A cysteine set in a loop, between a leucine and a glycine, was the most distinctive residue of the site on the gliding motility-associated lipoprotein GldH from Phocaeicola. The site also took in strands bearing charged side chains and a second loop containing proline, leucine and aspartate.

The target sequence was: MAANTHIGSLSKQYHLSLLRPVPLDGWDKSDTLVYTLPNSIPTGNYEAEIGIRYQESYPYRDIWLEVSHNTKDTLTYVTDTLQLFLVDEAGNKTGNGLCGLYQCDLPYKASIPIRTEGSARTFRIVHIMTDNPLTGISDIGIRLRKPENQ

The starting design, a helical minibinder of 70 residues, was: MEFLKKMSEKELEKLIEILLKSYLNAAAEEKRLKKEGKEEEAEIIHKIKKFIWHTMHGAFEVIEEIEANQ

Backbone model:
Amino acid sequence: MAANTHIGSLSKQYHLSLLRPVPLDGWDKSDTLVYTLPNSIPTGNYEAEIGIRYQESYPYRDIWLEVSHNTKDTLTYVTDTLQLFLVDEAGNKTGNGLCGLYQCDLPYKASIPIRTEGSARTFRIVHIMTDNPLTGISDIGIRLRKPENQ
Amino acid sequence: MEFLKKMSEKELEKLIEILLKSYLNAAAEEKRLKKEGKEEEAEIIHKIKKFIWHTMHGAFEVIEEIEANQ
Repeated sequence: MAANTHIGSLSKQYHLSLLRPVPLDGWDKSDTLVYTLPNSIPTGNYEAEIGIRYQESYPYRDIWLEVSHNTKDTLTYVTDTLQLFLVDEAGNKTGNGLCGLYQCDLPYKASIPIRTEGSARTFRIVHIMTDNPLTGISDIGIRLRKPENQ
Repeated sequence: MEFLKKMSEKELEKLIEILLKSYLNAAAEEKRLKKEGKEEEAEIIHKIKKFIWHTMHGAFEVIEEIEANQ
């Protein structure tokens, strides 16, 4: 069963939206966020985004993440390094603000294959910023949407 | 958790604002206590900080439910 969970306002409908809190005052590199897909998510190709909720005072224009997934073959993790910008070219925050926090959803991949059933299909996320622990991040999420013509 | 579901969206937003401030104050106190070697007191604050964070996350979840039903 897809969970439609989002901190702040929702602008898109997702087949799956899994958001995990992290310690706002220090997300350690060793704290791996694990997102296990419910068995109800059908196989297919999914558009993937990363949801980020962060403190207004977060000092960087971007966040660097390492995202791993075994959705094609549960015995093998594919690992991607992501640079995600929290501001546009003018330096304006691209998310929706609420009570000193901002929420944004940023592109990760246009198509992620989800092929296996009956095994744990998992995303794993860590930060790879030079600051450790990383302050100012409150939540990280995985969003999956099946394109209309699939 | 049931208490949060009885709150309006506006009340939940105000609650989140207050809890965020409280969270940050607790985080600063925890850090100070650890620097002073007061580990038992720091652990108490840590537990309170975690409670505040979970309550704040719960409030966000309820706001999302309200907005989804509109």

All structures and effects on binding described here were computed, and none has been tested experimentally. The binder faced the target with helices 2 and 3. Each design was made from, and compared with, the best one so far, called the reference.

## Design 1: E17D

E17D shortened a helix 2 glutamate that only grazed target C99. The model indicated that the interface was left intact, and the starting design remained the reference. D17 rested against C99, but this closer contact, with the charge unchanged, apparently added little.

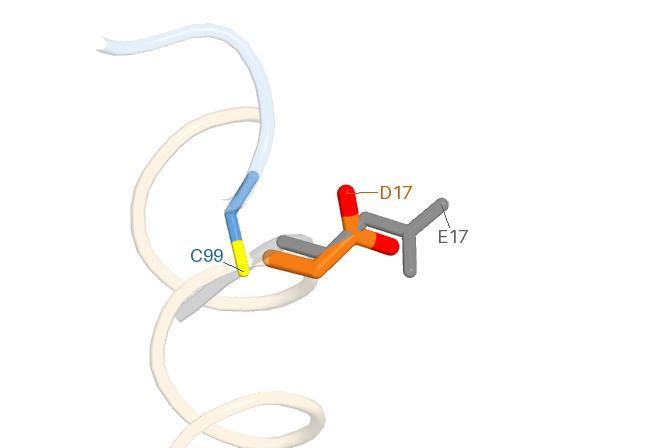
E17D beside target C99, with the old side chain in gray, the new one in orange and target residues in blue. The close-ups each come from a single predicted structure, whose polar contacts are dashed; the discussion ignores those that don't recur across predictions.

## Design 2: E67S

E67S placed a small polar residue on helix 3, where the glutamate had no lasting contact with the target. The predicted association seemed to hold, and the reference was unchanged. S67 merely brushed target L10, suggesting that this position contributed little in the starting pose.

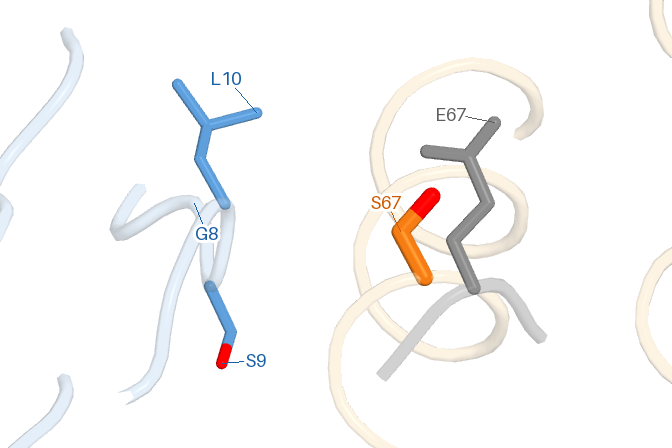
E67S with target G8, S9 and L10.

## Design 3: L20E

L20E put a carboxylate in place of a helix 2 leucine that lay against target G100. Binding was expected to decrease sharply relative to the reference, and the substitution was dropped. The variant could not be placed reliably on the target. Glycine leaves room for a nonpolar side chain to approach the backbone, and burying a charge there probably carried a high desolvation cost.

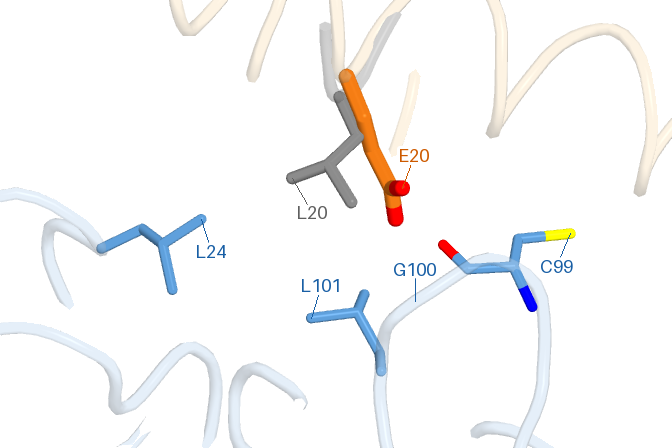
L20E, laid onto the earlier design's pose, with target L24, C99, G100 and L101.

## Design 4: H57I

H57I replaced a helix 3 histidine that leaned on target P21 and hydrogen-bonded to target D139. The modeled complex seemed far more loosely bound, so histidine was retained. No dependable pose emerged. The isoleucine side chain cannot form hydrogen bonds, and its branched shape may have been a poor substitute for a flat ring beside proline.

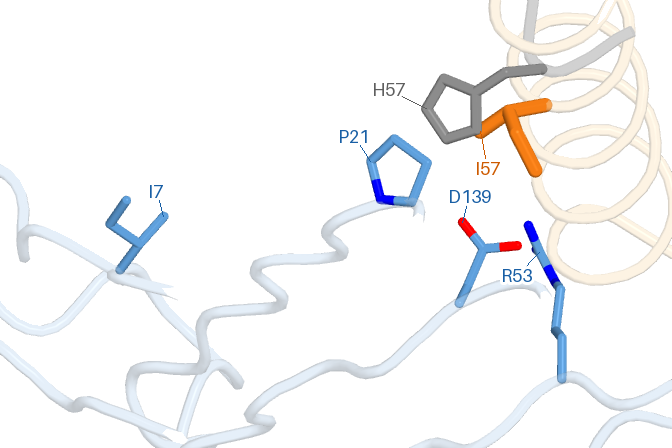
H57I with target I7, P21, R53 and D139.

## Design 5: M56R

M56R introduced a positive charge on helix 3, where methionine had made only glancing contact with target L101. In silico, it raised affinity greatly, and this design became the reference. R56 formed a hydrogen bond with target S138 and a salt bridge with target D139, so a long hydrogen-bond donor appeared to suit this polar patch.

The pose also shifted. Binder H57 gained a hydrogen bond to the backbone of target L19 and contact with target R20, while binder E64 paired with target R143. Binder E13 drew away from target L98, and binder K49 no longer packed against target D25. The benefit may therefore have come partly from reseating the whole binder.

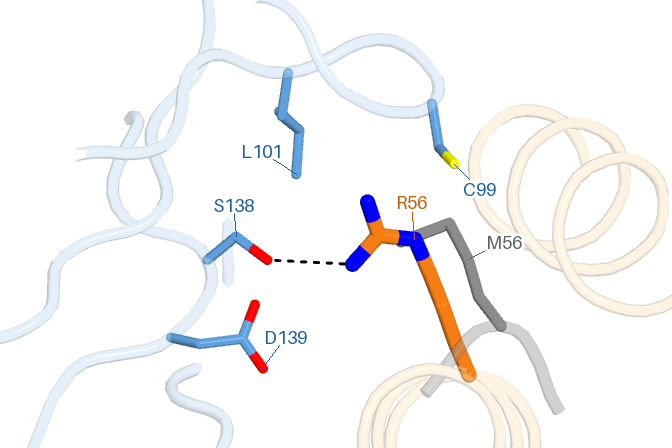
M56R with target C99, L101, S138 and D139.

## Design 6: L24F

On the M56R background, L24F enlarged a helix 2 leucine that lightly touched the target's own L24 and Q55. The variant lost much of its predicted affinity and was set aside. The ring settled against target L24, the pose moved, and binder W53 came against target P21. The added bulk may have pushed the binder out of a better arrangement despite these new contacts.

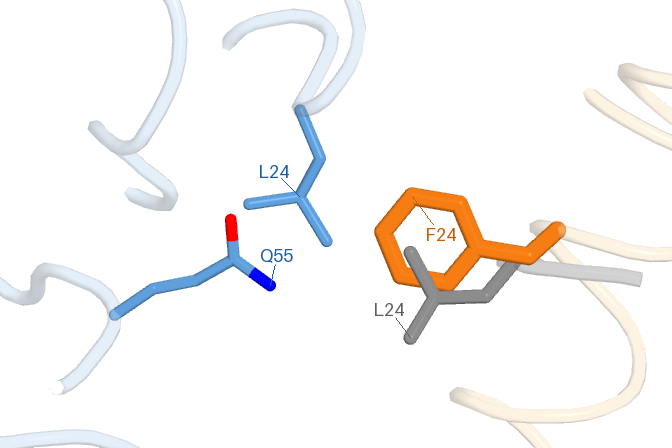
Binder substitution L24F with target L24 and Q55.

## Design 7: W53L

W53L removed a helix 3 tryptophan that hydrogen-bonded to the backbone of target V22 and lay against target L24 and S138. According to the model, it weakened the interface, and the reference stood. L53 contacted target P21, V22 and L24. Binder Y23 reached target P23, binder E61 paired with target R53, and binder R56 met target L24 while losing its salt bridge to D139. The short, branched leucine perhaps fitted this surface less well, although so many rearrangements obscured the cause.

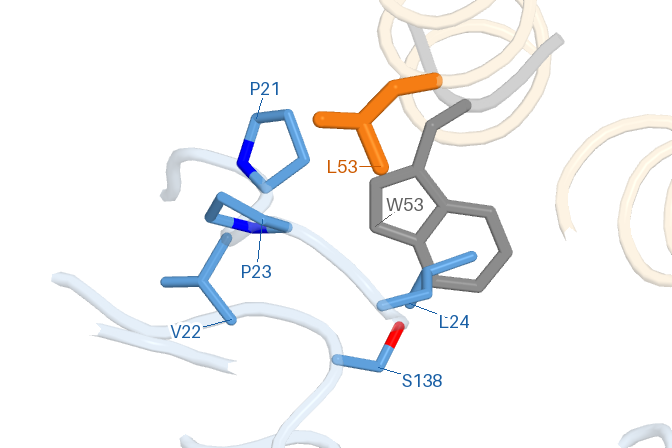
W53L with target P21, V22, P23, L24 and S138.

## Design 8: E64Q

E64Q neutralized a helix 3 glutamate that formed salt bridges with target R53 and R143. The computed association seemed to deteriorate severely, and the substitution was not kept. The variant had no reliable pose. Because glutamine is nearly the same size as glutamate, the loss of negative charge opposite the arginines was the likeliest explanation.

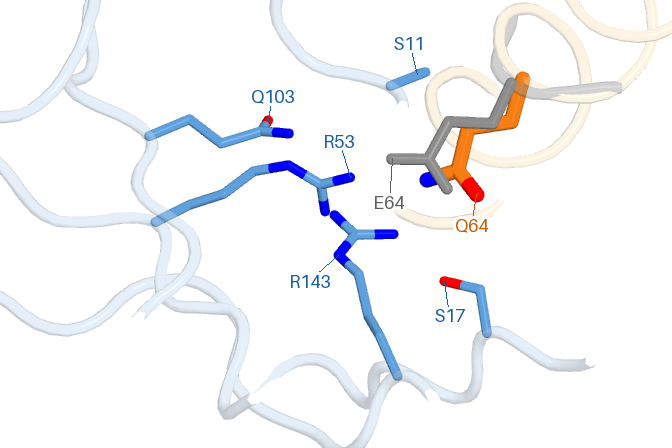
E64Q, laid onto the earlier design's pose, with target residues including R53, Q103 and R143.

## Design 9: F60M

F60M exchanged a helix 3 aromatic ring, seated against target R53 and L98, for a flexible nonpolar chain. Binding was expected to fall far below that of the reference, which was retained. The model found no convincing placement for the variant. Hydrophobicity alone seemed insufficient here, possibly because the ring offered a broad, rigid face to the arginine and leucine.

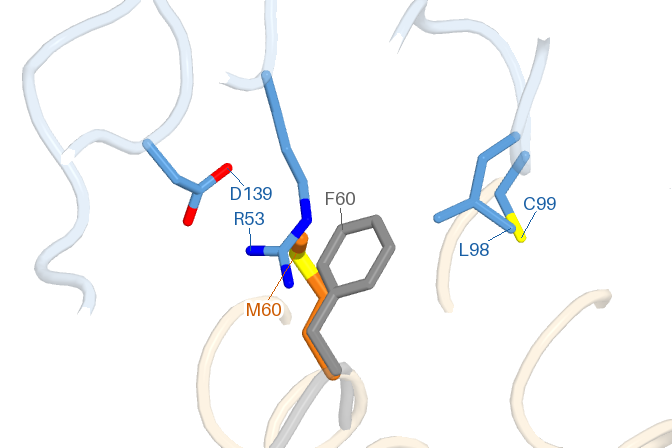
F60M, laid onto the earlier design's pose, with target R53, L98, C99 and D139.

## Design 10: W53M

W53M put methionine in place of the tryptophan that bonded to the target V22 backbone and touched target L24 and S138. The modeled complex seemed more tightly bound, and M56R/W53M became the reference. M53 lay along target P21, V22 and P23, and binder Y23 also gained contact with P23.

As with leucine, the backbone hydrogen bond and the salt bridge from binder R56 to target D139 were lost, so neither loss by itself explained the opposite outcomes. Methionine, unlike leucine, reached P23 directly, which suggested that an unbranched chain followed this proline-rich stretch better.

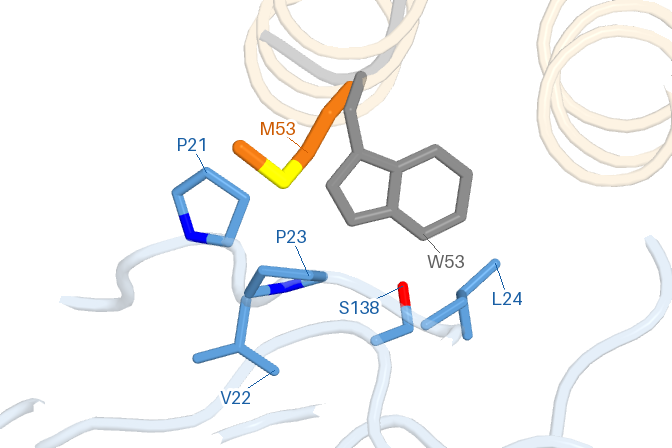
W53M with target P21, V22, P23, L24 and S138.

## Design 11: E64D

E64D shortened the glutamate that, in the new reference, bridged target R53 and R143 and rested on target L10. In silico, it lowered affinity, and it was not carried forward. D64 kept the salt bridge to R53 but lost R143 and L10, and binder Y23 left target P23. Together with E64Q, this implied that charge mattered most, while length allowed both arginines to be engaged.

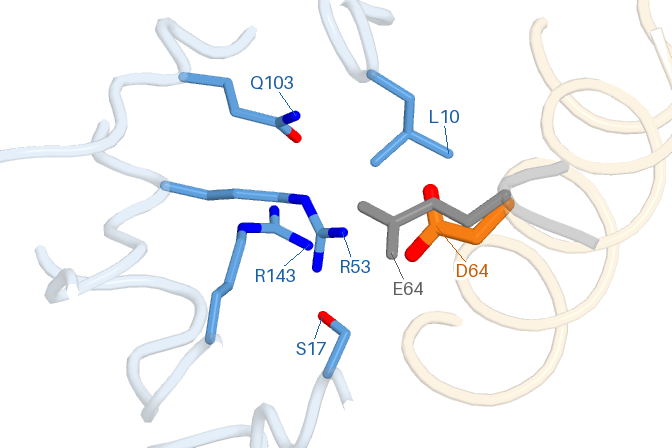
E64D with target residues including L10, R53 and R143.

## Design 12: E9Y

E9Y placed an aromatic residue at a helix 2 position with no persistent target contact. The variant kept roughly the same predicted affinity and did not displace the reference. Y9 only skimmed target L98, probably too lightly to matter.

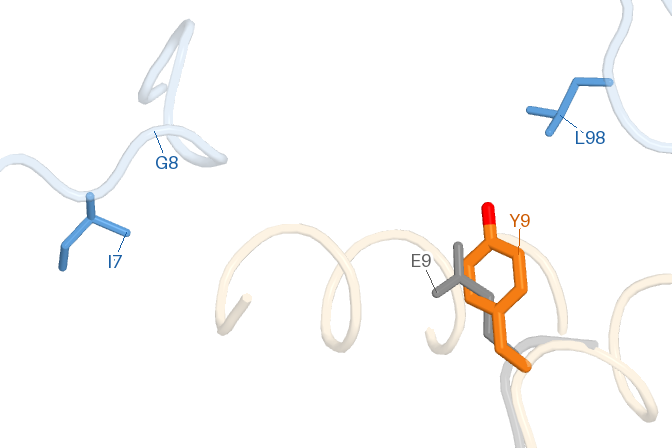
E9Y with target I7, G8 and L98.

## Design 13: E61D

E61D trimmed a helix 3 glutamate that scarcely reached target L19. The model indicated a much weaker interface, and glutamate was kept. The binder adopted a different pose, in which D61 had no stable partner on the target. The faint original contact did not explain so large an effect.

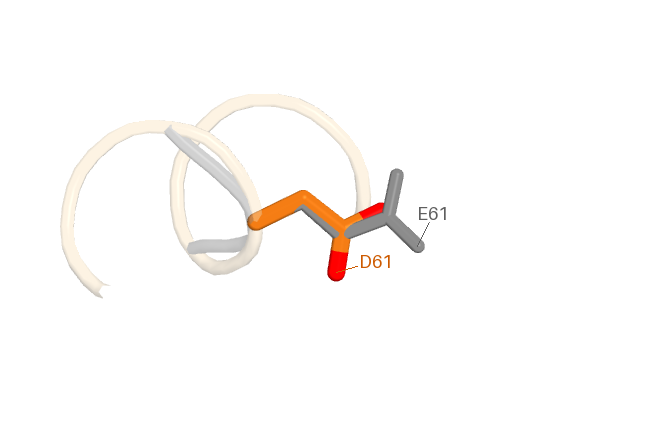
E61D, with the old binder laid onto the new pose and no target residue near enough to draw.

## Design 14: E13K

E13K reversed the charge of a helix 2 residue that sat against target C99. The predicted association seemed to deteriorate greatly, leaving the reference in place. K13 made no lasting target contact, and the pose shifted: binder Y23 lost target P23, and binder R56 lost its hydrogen bond to the backbone of target S138. Releasing the cysteine loop or altering the local charge may have disturbed these more distant contacts.

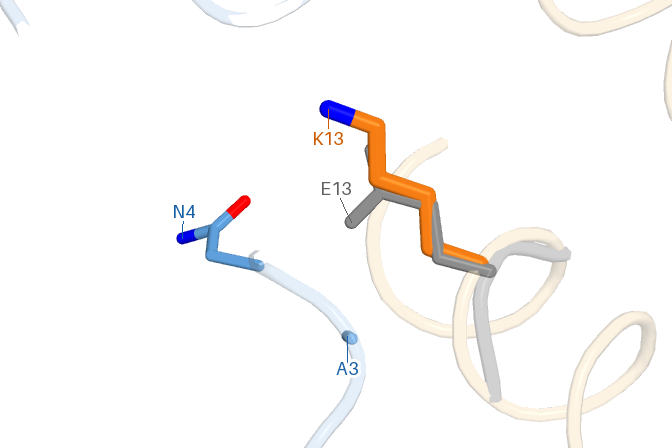
E13K, with the old binder laid onto the new pose, near target A3 and N4.

## Design 15: E67N

E67N altered a glutamate that by now lay against target G8 and S9 and hydrogen-bonded to the backbone of target S9 and L10. Binding was expected to decrease steeply, and the design was discarded. In a different pose, N67 touched target L16 and bonded to the backbone of target S17.

A long side chain ending in a carboxylate is well suited to accepting hydrogen bonds from backbone amides. E67S had been tolerated before these contacts existed, so the position probably became important only as the reference changed, although serine was not retested.

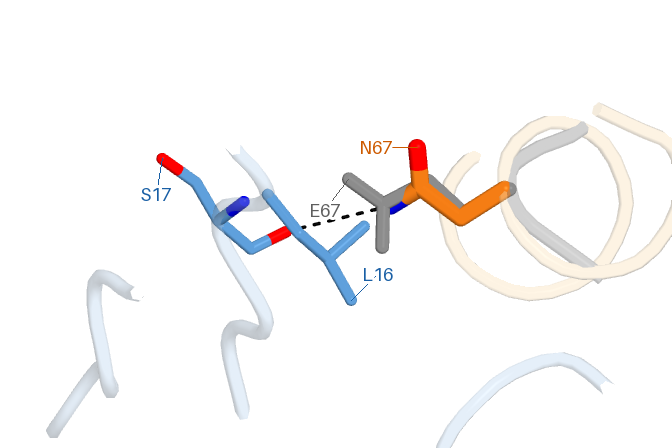
E67N, with the old binder laid onto the new pose, near target L16 and S17.

## Design 16: K35E

K35E reversed a charge on helix 2 at a position without regular target contact. The modeled complex seemed about as tightly bound, and the reference was unchanged. E35 likewise stayed clear of the target, which probably explained the tolerance. Binder Y23 lost its contact with target P23 at no evident cost.

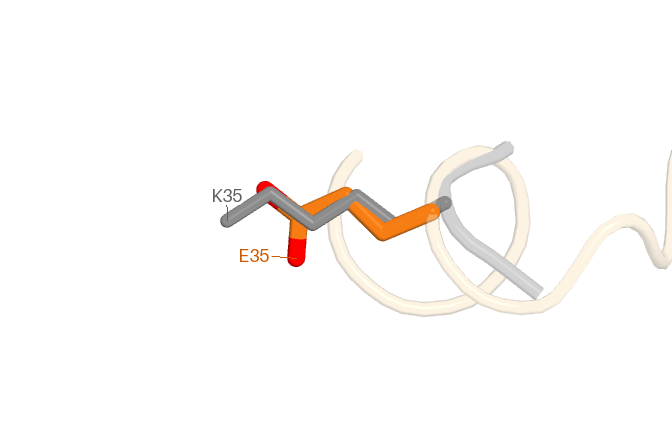
K35E, with no target residue near enough to draw.

## Design 17: E64A

E64A cut back to a methyl group the side chain that engaged target L10, R53 and R143. In silico, it lowered affinity drastically, and it was rejected. A64 held no contact with the target, and the binder took up another pose. The result fitted the earlier inference, since both neutral replacements at this position cost more than the shorter acid had.

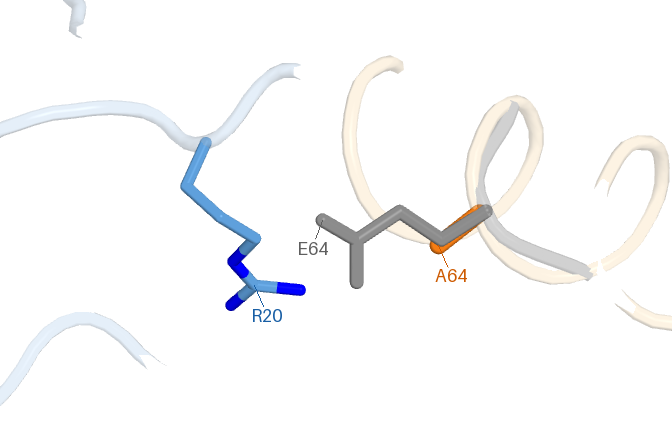
E64A, with the old binder laid onto the new pose, near target R20.

## Design 18: E9K

E9K put a positive charge in place of a helix 2 glutamate that had no consistent target partner. The variant suffered a large loss of predicted affinity and was not adopted. K9 also lacked a partner, yet the pose was different, so direct contacts offered no explanation. Because tyrosine had been tolerated, the added positive charge was a likelier cause than the missing acid, perhaps through longer-range repulsion from the target's arginines.

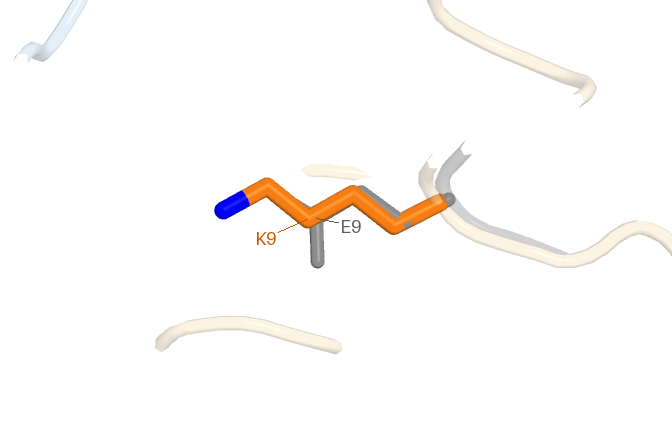
E9K, with the old binder laid onto the new pose and no target residue near enough to draw.

## What the predictions favored

The best design overall was design 10, carrying M56R/W53M. It was predicted to bind far better than the starting design, and its interface was modeled with confidence.

Its sequence was: MEFLKKMSEKELEKLIEILLKSYLNAAAEEKRLKKEGKEEEAEIIHKIKKFIMHTRHGAFEVIEEIEANQ

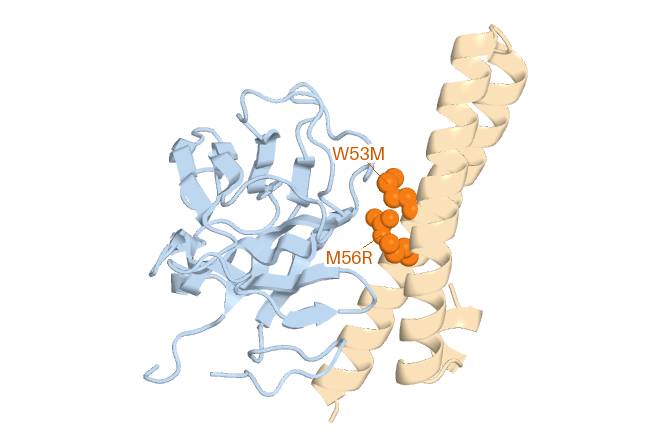
The whole final complex, with the target in pale blue, the binder in pale orange and the substituted side chains M53 and R56 as orange spheres.

The predictions favored a binder whose helix 3 matched polar and nonpolar patches of the target in turn. Position 53 did best with a flexible methionine along target P21 to P23, and position 56 with an arginine that hydrogen-bonded to target S138. Histidine at 57 combined packing against target P21 with hydrogen bonds to target D139 and the L19 backbone, while position 60 called for an aromatic ring against target R53 and the loop around L98. Glutamate was preferred at 64, where it reached both target R53 and R143, and in the final pose at 67, where it met the backbone of target S9 and L10. On helix 2, the predictions favored a nonpolar leucine at 20 over target G100 and L101, and glutamate at 13 beside target C99. Binder I16, Y23, A27 and K49 also lined the interface but were never varied.

The modeled interface tolerated E17D, E9Y and K35E, all at positions with little or no prior contact, but light contact did not guarantee tolerance, as E61D showed. The predictions argued against a negative charge at binder position 20, aromatic bulk at 24, branched aliphatic residues at 53 or 57, loss of the ring at 60, a shortened or neutral side chain at 64, asparagine at 67, and lysine at 9 or 13.